# Designing a nanobody against a glyoxalase/bleomycin resistance protein/dioxygenase from Thermomonosporaceae

Target sequence: MTSEIRRTFYPLIATADPDRSMEWLEKAFGFVPREVYRDDSGKIVHAEMGYDTGLFMFGSGVKAKAAVYVAIDDPDAHHDRAKAAGAEIFRELADTDYGSRDYAARDLDGNEWYFGTYRP

Starting nanobody, numbered sequentially along the chain: QVQLQESGGGSVQAGGSLRLSCVASGSGLNIYLFDWYRQAPGKQRELVAGITRSGNTVYGDFVKGRFTISRDNAKNTVYLQMDSLKPEDTAVYYCAALDSQNGNYLRTYWGHGTQVTVSS

In silico complex, binder last:
């Protein structure tokens, strides 16, 4: 039985190429495509990706770069995969003063993703 | 609970080949991705290869086309074909899997490792 996840905030993530972004984000961060809607030419007009209980969407024409925190269980393994996929690590993997083990990376479009063990 | 069992390790001469396997078992498996890591004595663990559910792959820089990761989703099994082996590839190789187990929080699970020894 699948439980229904009720969410209120959904990040809008900037992308120049949603197909490439979805492929790379899955490879680098383990995000999984949820909904992909295409027009008759095959161009994506709406797309969503999930991770754990989280969901975000790609925003057509969104210029602002996002900053998103993602709670994860194994930041060391997650970091190693992101690095191997070519992510720009702009905050080195380390323990923080507030009891989280964090790192941060930029995606292909310059969005900032903060990964850590802290769960608000 | 996810359990990972590696197999296929052993000793070979330089230039030889080995094929590693890792079988995932447990209830409610929903594996997003598999990785292979390795760790040689006195060295940091390093990512060898990873493969997503959709088949997208990453490789560590040192692989240089010598290894190929693949998976069989029906068997919940990941493989690492290692060709042109070098003494520098001597290490314990670990399988890792990112799994949500019936939609629970995503967790990274680790196997116990299999030894690969490459002699000159």
């Amino acid at each position: 039985m699948t439980s229904e996840i009720r969410r209120t905030f959904y990040p809008l993530i900037a992308t120049a190429d949603p197909d490439r972004s979805m492929e790379w984000l899955e490879k680098a961060f383990g995000f999984v495509p949820r909904e992909v809607y295409r027009d008759d030419s095959g161009k994506i007009v709406h797309a969503e990706m999930g991770y754990d209980t989280g969901l975000f969407m790609f925003g057509s024409g969104v210029k602002a770069k996002a900053a998103v925190y993602v709670a994860i269980d194994d930041p060391d393994a997650h970091h190693d995969r992101a690095k191997a996929a070519g992510a720009e690590i702009f905050r080195e993997l380390a323990d923080t003063d507030y009891g989280s083990r964090d790192y941060a990376a930029r995606d292909l479009d310059g969005n900032e993703w903060y990964f850590g063990t802290y769960r608000p | 609970q996810v359990q990972l069992q590696e197999s296929g390790g052993g000793s070979v001469q330089a230039g030889g080949s080995l094929r590693l396997s890792c079988v995932a078992s447990g209830s409610g498996l929903n594996i997003y991705l598999f990785d292979w890591y390795r760790q040689a004595p006195g060295k940091q663990r390093e990512l060898v290869a990873g493969i997503t559910r959709s088949g997208n792959t990453v490789y560590g820089d040192f692989v240089k086309g010598r290894f190929t990761i693949s998976r069989d989703n029906a068997k919940n099994t990941v493989y690492l074909q290692m060709d042109s082996l070098k003494p520098e590839d001597t290490a314990v190789y670990y399988c890792a899997a990112l799994d949500s187990q019936n939609g629970n929080y995503l967790r990274t699970y680790w196997g116990h490792g299999t030894q690969v020894t490459v002699s000159s």

Every structure and binding outcome here is computed rather than measured.

## The loops around target Val32 and Arg81

Problem: In round 1, can a binder with histidine in place of Tyr32 and asparagine in place of Leu33 out-bind the starting design?

Solution: No, it is predicted to fall short. In the starting design, these CDR1 residues rest against target Val32 and Arg81, respectively. The variant has no reliable pose, so we cannot see what becomes of either contact. The starting design remains the current lead.

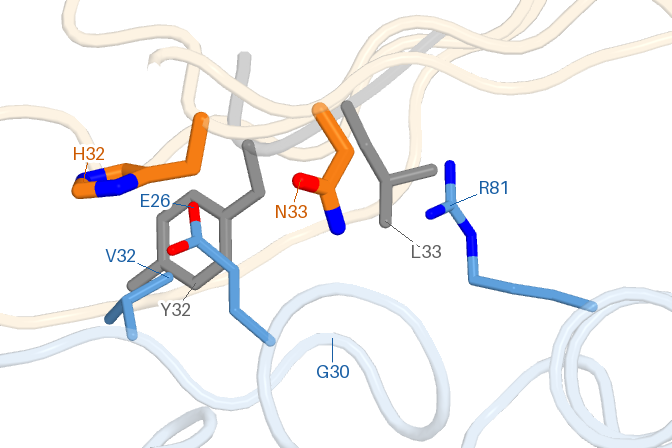
Histidine in place of Tyr32 and asparagine in place of Leu33 near target Val32 and Arg81, with old side chains gray, new ones orange and target residues blue. Only one of the repeated predictions is pictured each time, with dashes for its possible hydrogen bonds; the description keeps to bonds found in a majority of the models.

Problem: With glutamate in place of Gly103 and threonine in place of Leu106, both in CDR3, is the complex more or less stable?

Solution: More stable, the model says. Leu106 lies against target Tyr51 and Asp52. Thr106 meets target Val32 instead, keeps a main-chain hydrogen bond to Asp52 and adds a bond to that residue's backbone, plausibly through its hydroxyl. Glu103 grazes target Arg34, where glycine has no lasting contact. Elsewhere, binder Arg45 gains a salt bridge to target Asp74, while binder Ser54 and Thr108 lose hydrogen bonds. The credit cannot be divided, and both substitutions enter the current lead.

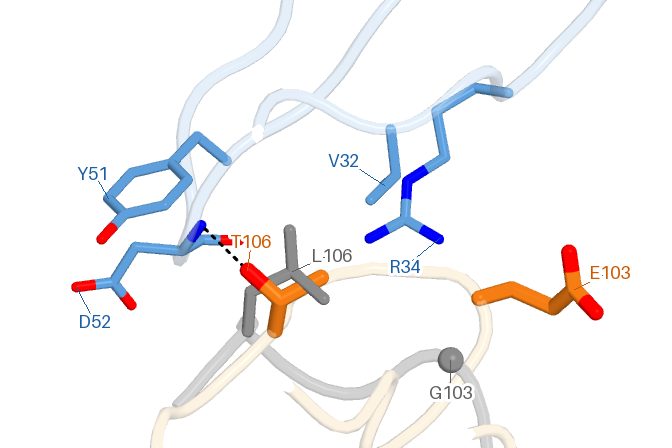
Threonine in place of Leu106 and glutamate in place of Gly103 near target Val32, Arg34 and Asp52, with the old binder laid onto the new pose.

Problem: Are asparagine in place of Leu33 and arginine in place of Ser54 likely to make the binder stickier?

Solution: Yes, it is predicted to be stickier. Asn33 lies against target Arg81 as leucine does, but offers a polar amide. In CDR2, Ser54 has no regular partner, whereas Arg54 brushes target Glu23, suggesting some charge attraction. Both are carried forward, and we learn that Asn33 is acceptable in different company from round 1.

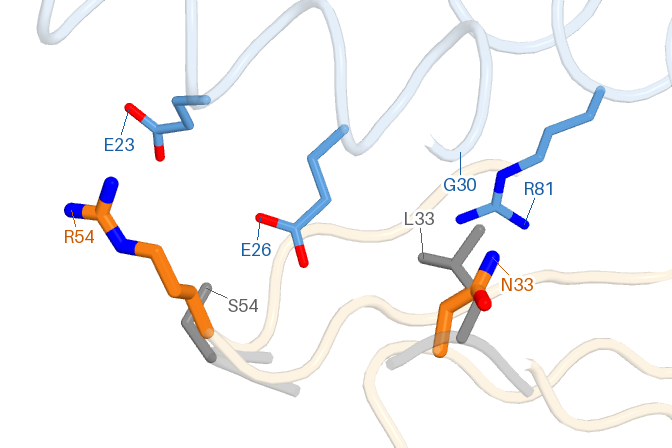
Asparagine in place of Leu33 and arginine in place of Ser54 near target Glu23, Glu26 and Arg81.

Problem: Do isoleucine in place of Val58, glutamine in place of Leu98 and glutamine in place of Asn104 weaken binding?

Solution: Yes, predicted binding drops sharply. In CDR2, Ile58 keeps valine's contacts with target Lys27, Ala84 and Ala85 and adds Arg81. In CDR3, Gln98 replaces leucine's packing against target Gly30 with a hydrogen bond to its backbone. Gln104 retains the main-chain bond to target Arg7 and reaches Glu4 and Ile5. Binder Thr106 loses its added bond to target Asp52, but the contacts hardly explain so large a fall. The current lead stands.

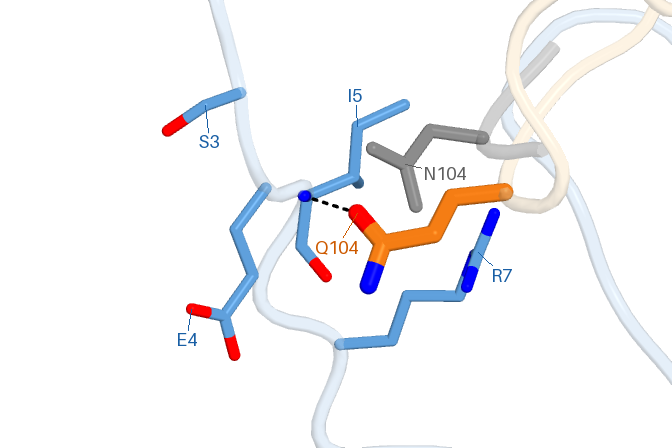
Glutamine in place of Asn104 near target Ser3, Glu4, Ile5 and Arg7.

Problem: Is it favourable or unfavourable for binding to have threonine in place of Tyr32, aspartate in place of Gly50 and histidine in place of Ser100?

Solution: Strongly unfavourable, by prediction. In the current lead, Tyr32 covers target Val32 and Pro33, Gly50 in CDR2 skims target Arg81, and Ser100 in CDR3 hydrogen-bonds to target Arg34. The variant cannot be placed with confidence. Losing the ring or crowding the glycine's space could each be responsible, and nothing is kept.

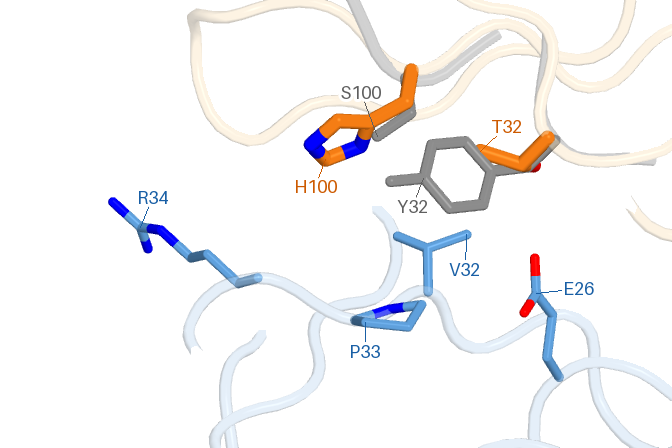
Threonine in place of Tyr32 and histidine in place of Ser100 near target Val32, Pro33 and Arg34.

## The binder surface facing target Arg81

Problem: In round 6, can proline in place of Asp35 and histidine in place of Ile51 let the binder out-bind the current lead?

Solution: No, it is expected to fall far short. Asp35, in CDR1, forms a salt bridge with target Arg81, which Ile51 in CDR2 only grazes. No trustworthy pose emerges for the variant. Proline removes the charge and a backbone hydrogen-bond donor, so it may disturb both the bridge and the fold. The pair is dropped.

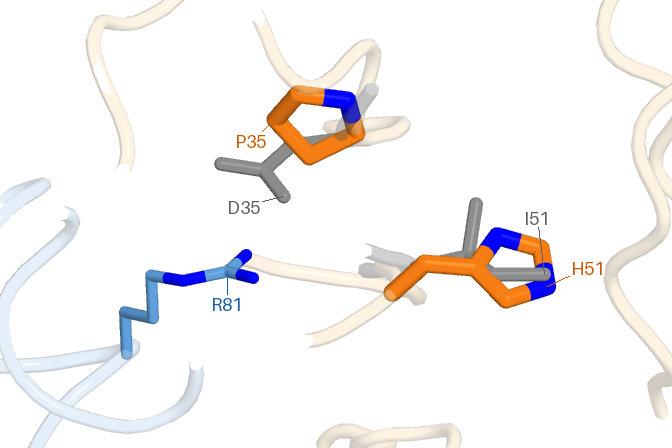
Proline in place of Asp35 and histidine in place of Ile51 near target Arg81, laid onto the earlier pose.

Problem: Would glutamate in place of Gly50 and phenylalanine in place of Thr106 leave the complex more or less stable?

Solution: Much less stable in the model, with no dependable pose. An acid near target Arg81 sounds attractive, but Gly50 may leave little room for a side chain. Phenylalanine also lacks the hydroxyl with which Thr106 probably bonds to target Asp52. Either could hurt, and the current lead is unchanged.

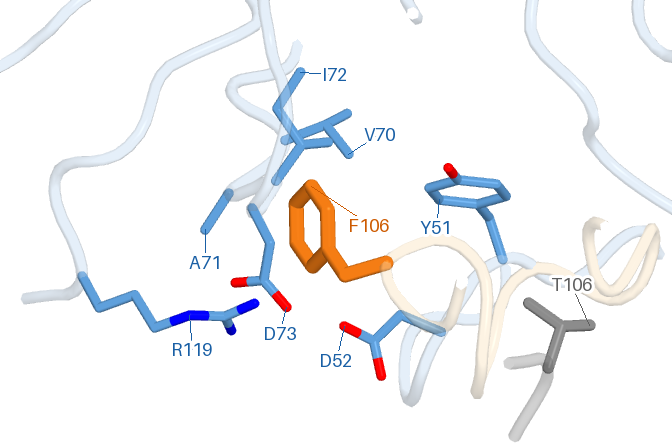
Phenylalanine in place of Thr106 near target Tyr51, Asp52 and Asp73, laid onto the earlier pose.

## CDR3 and its neighbouring loops

Problem: Is the binder likely to be stickier with serine in place of Arg54, glycine in place of Glu103 and glutamate in place of Tyr105?

Solution: No, it is predicted to be far less sticky, and its placement is uncertain. The reversions remove light contacts with target Glu23 and Arg34. Tyr105 lies across target Asp52 and Thr53 while its backbone bonds to Arg34. Glutamate there would trade a broad ring for a negative charge beside an acid, a plausible liability. None is retained.

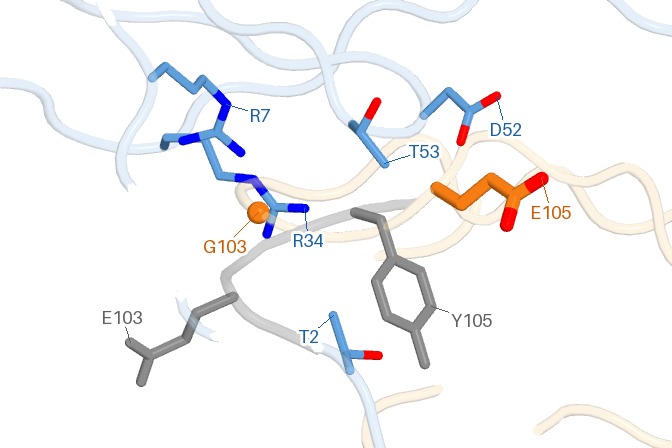
Glutamate in place of Tyr105 and glycine in place of Glu103 near target Arg34, Asp52 and Thr53, laid onto the earlier pose.

Problem: Do arginine in place of Tyr32 and asparagine in place of Glu103 weaken binding?

Solution: Yes, severely, according to the model, which settles on no convincing pose. A flexible, charged arginine may be a poor replacement for a ring against nonpolar target Val32 and Pro33. Asparagine also removes the negative charge near target Arg34. We keep the current lead.

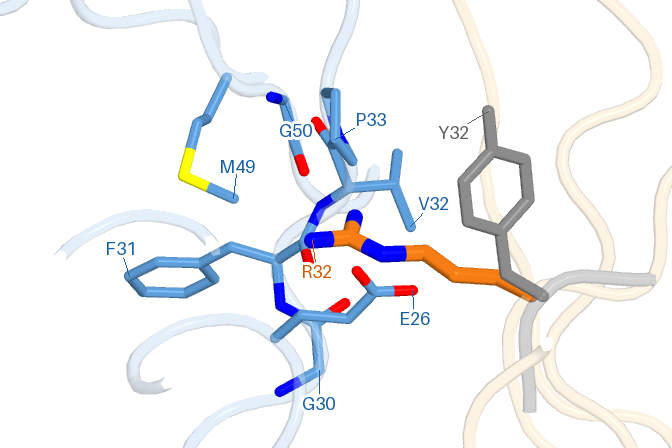
Arginine in place of Tyr32 near target Glu26, Val32 and Pro33, laid onto the earlier pose.

Problem: Are serine in place of Arg54 and glycine in place of Asn104 favourable or unfavourable for binding?

Solution: The prediction is very unfavourable, without a reliable pose. Arg54 only brushes target Glu23, and Asn104 bonds to target Arg7 through its backbone, which glycine could also do. These contacts explain little, though glycine might loosen the loop. Both are discarded.

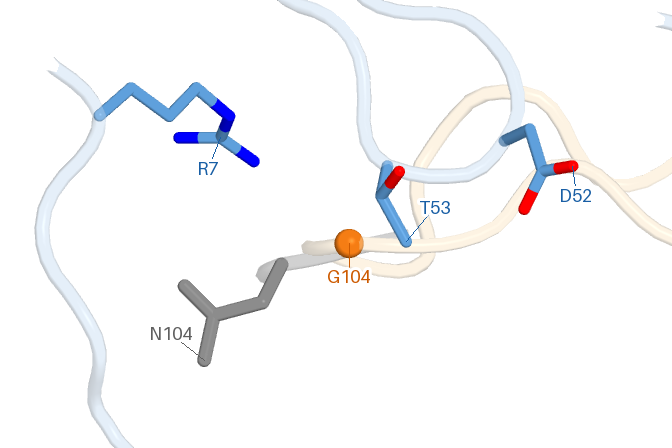
Glycine in place of Asn104 near target Arg7, Asp52 and Thr53, laid onto the earlier pose.

Problem: In round 11, can the variant with aspartate in place of Asn104 and alanine in place of Thr106 out-bind the current lead?

Solution: No, its computed binding is far poorer, and its pose is unresolved. Aspartate resembles asparagine in shape and could keep the backbone bond to target Arg7. Alanine offers less surface to target Val32 and no hydroxyl for Asp52, making it a reasonable suspect. The current lead stays.

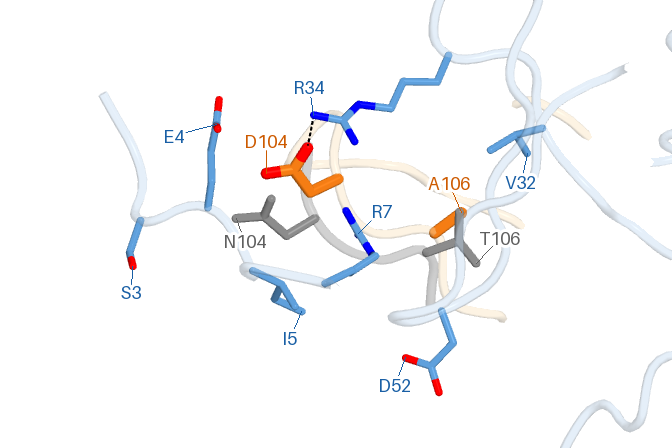
Aspartate in place of Asn104 and alanine in place of Thr106 near target Arg7, Val32 and Asp52.

Problem: With histidine in place of Tyr32, asparagine in place of Asp99 and aspartate in place of Asn104, is the complex more or less stable?

Solution: It is predicted to be more stable. His32 keeps a ring against target Val32, though it lets go of Pro33. Position 99, in CDR3, has no lasting contact before or after. Asp104 exchanges the steady bond to target Arg7 for glancing contacts with Thr2, Ser3, Arg34, Asp52 and Thr53. Binder Asn33 gains a hydrogen bond to the backbone of target Glu26. All three substitutions go forward, with no single cause evident. Since His32 and Asp104 each appear in an earlier losing variant, context evidently matters.

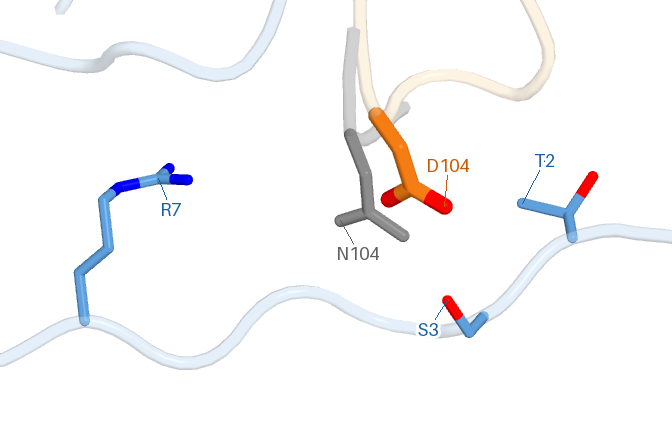
Aspartate in place of Asn104 near target Thr2, Ser3 and Arg7.

Problem: Are valine in place of Ser100 and asparagine in place of Asp104 likely to make the binder stickier?

Solution: No, the model makes it much less sticky. Val100 gives up serine's hydrogen bond to target Arg34 and leans against Val32. Asn104 replaces aspartate's loose contacts with hydrogen bonds to target Arg7 and Arg34, so the contacts alone do not explain the loss. Valine's branching or the missing negative charge may matter. Neither is kept.

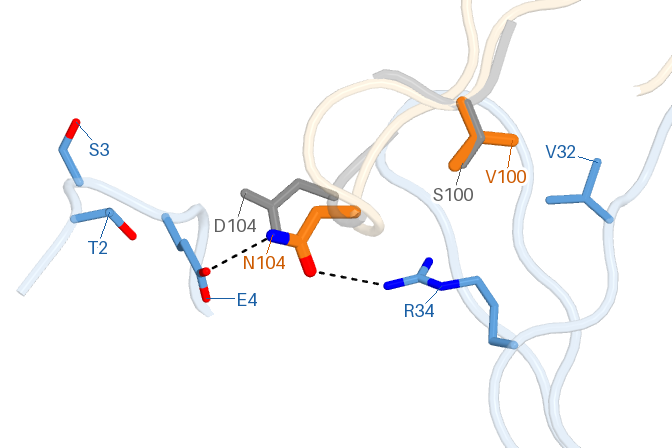
Asparagine in place of Asp104 and valine in place of Ser100 near target Glu4, Val32 and Arg34.

Problem: Do methionine in place of Phe34 and alanine in place of Ser100 weaken binding?

Solution: No, they strengthen predicted binding. In CDR1, Met34 just reaches target Arg81, whereas phenylalanine has no regular contact. Ala100 loses the hydrogen bond to target Arg34 and only skims it and Val32, while binder Tyr105 gains contact with target Ile5. That hydrogen bond thus appears dispensable, and small size may matter more at position 100. Both join the current lead.

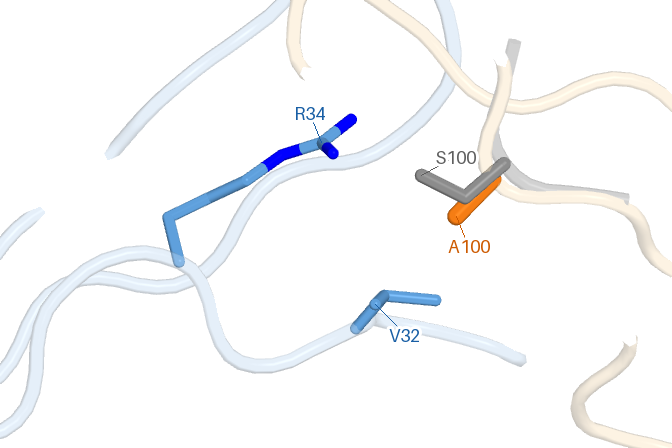
Alanine in place of Ser100 near target Val32 and Arg34.

## The patches around target Asp52 and Arg81

Problem: Is it favourable or unfavourable for binding to have serine in place of Asp35 and glutamate in place of Tyr105?

Solution: Heavily unfavourable in the prediction, with no credible pose. Serine cannot form Asp35's salt bridge to target Arg81, and glutamate removes the ring lying against target Ile5, Asp52 and Thr53. This echoes rounds 6 and 8 without isolating either position. The current lead holds.

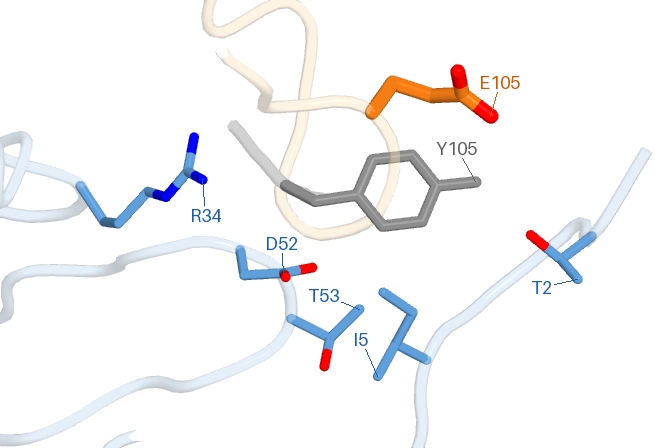
Glutamate in place of Tyr105 near target Ile5, Asp52 and Thr53, laid onto the earlier pose.

Problem: In round 16, can a binder with aspartate in place of Asn33 and arginine in place of Gly50 out-bind the current lead?

Solution: No, it is predicted to fall far short and has no dependable pose. Asn33 now hydrogen-bonds to target Arg81 and the backbone of Glu26, and aspartate lacks its amide donor. Arginine at 50 would bring bulk and like charge beside target Arg81. Since variants with either charge at 50 fare badly, crowding is a plausible common cause. Both are rejected.

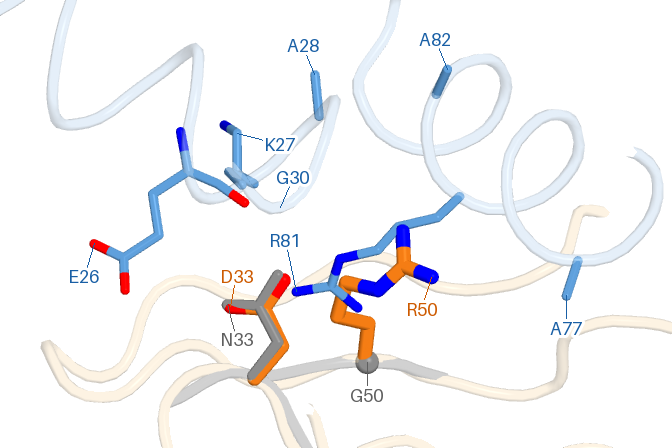
Aspartate in place of Asn33 and arginine in place of Gly50 near target Glu26, Lys27 and Arg81, laid onto the earlier pose.

## The whole interface

The best design comes from round 14 and combines the substitutions of rounds 2, 3, 12 and 14. It has a confidently modelled interface and is predicted to bind far better than the starting nanobody.

Final sequence: QVQLQESGGGSVQAGGSLRLSCVASGSGLNIHNMDWYRQAPGKQRELVAGITRRGNTVYGDFVKGRFTISRDNAKNTVYLQMDSLKPEDTAVYYCAALNAQNEDYTRTYWGHGTQVTVSS

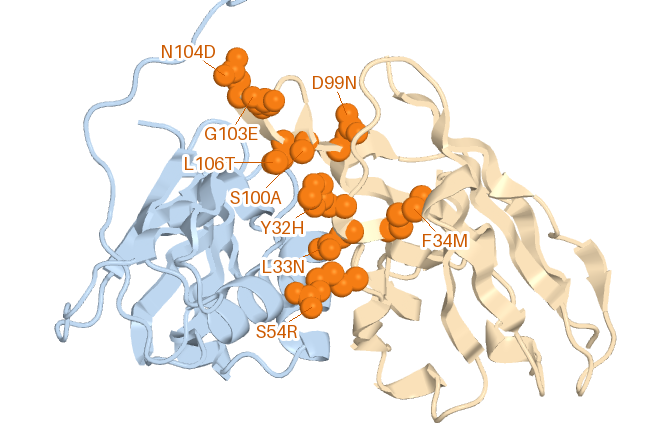
The final complex, with the target pale blue, the binder pale orange and side chains that differ from the start as orange spheres.

Because the substitutions come in groups, preferences at single positions remain inferences. Around target Arg81, the predictions favour binder Asp35 for the salt bridge, a neutral amide at 33 and glycine at 50. Binder Val58 supplies compact nonpolar contact with target Lys27, Ala84 and Ala85. In the framework, Arg45 pairs with target Asp74, while Tyr37, Leu47 and Trp110 cover Ala77 and Asp80, though none of these framework residues is varied.

Against target Val32, the predictions favour a ring at binder position 32, with histidine also bonding to target Glu26. In CDR3, they favour Leu98 against target Gly30, a small residue at 100, an aromatic at 105 and threonine at 106 for bonding to the backbone of target Asp52. Acids at 103 and 104 near target Arg34 and Arg7, and arginine at 54 near target Glu23, belong to the best combination, with less direct support.

The predictions argue against removing the charge at binder position 35, filling position 50 with a charged side chain, putting an acid at 105, or replacing Thr106 with a nonpolar residue. They also caution against choosing a design for its extra contacts alone.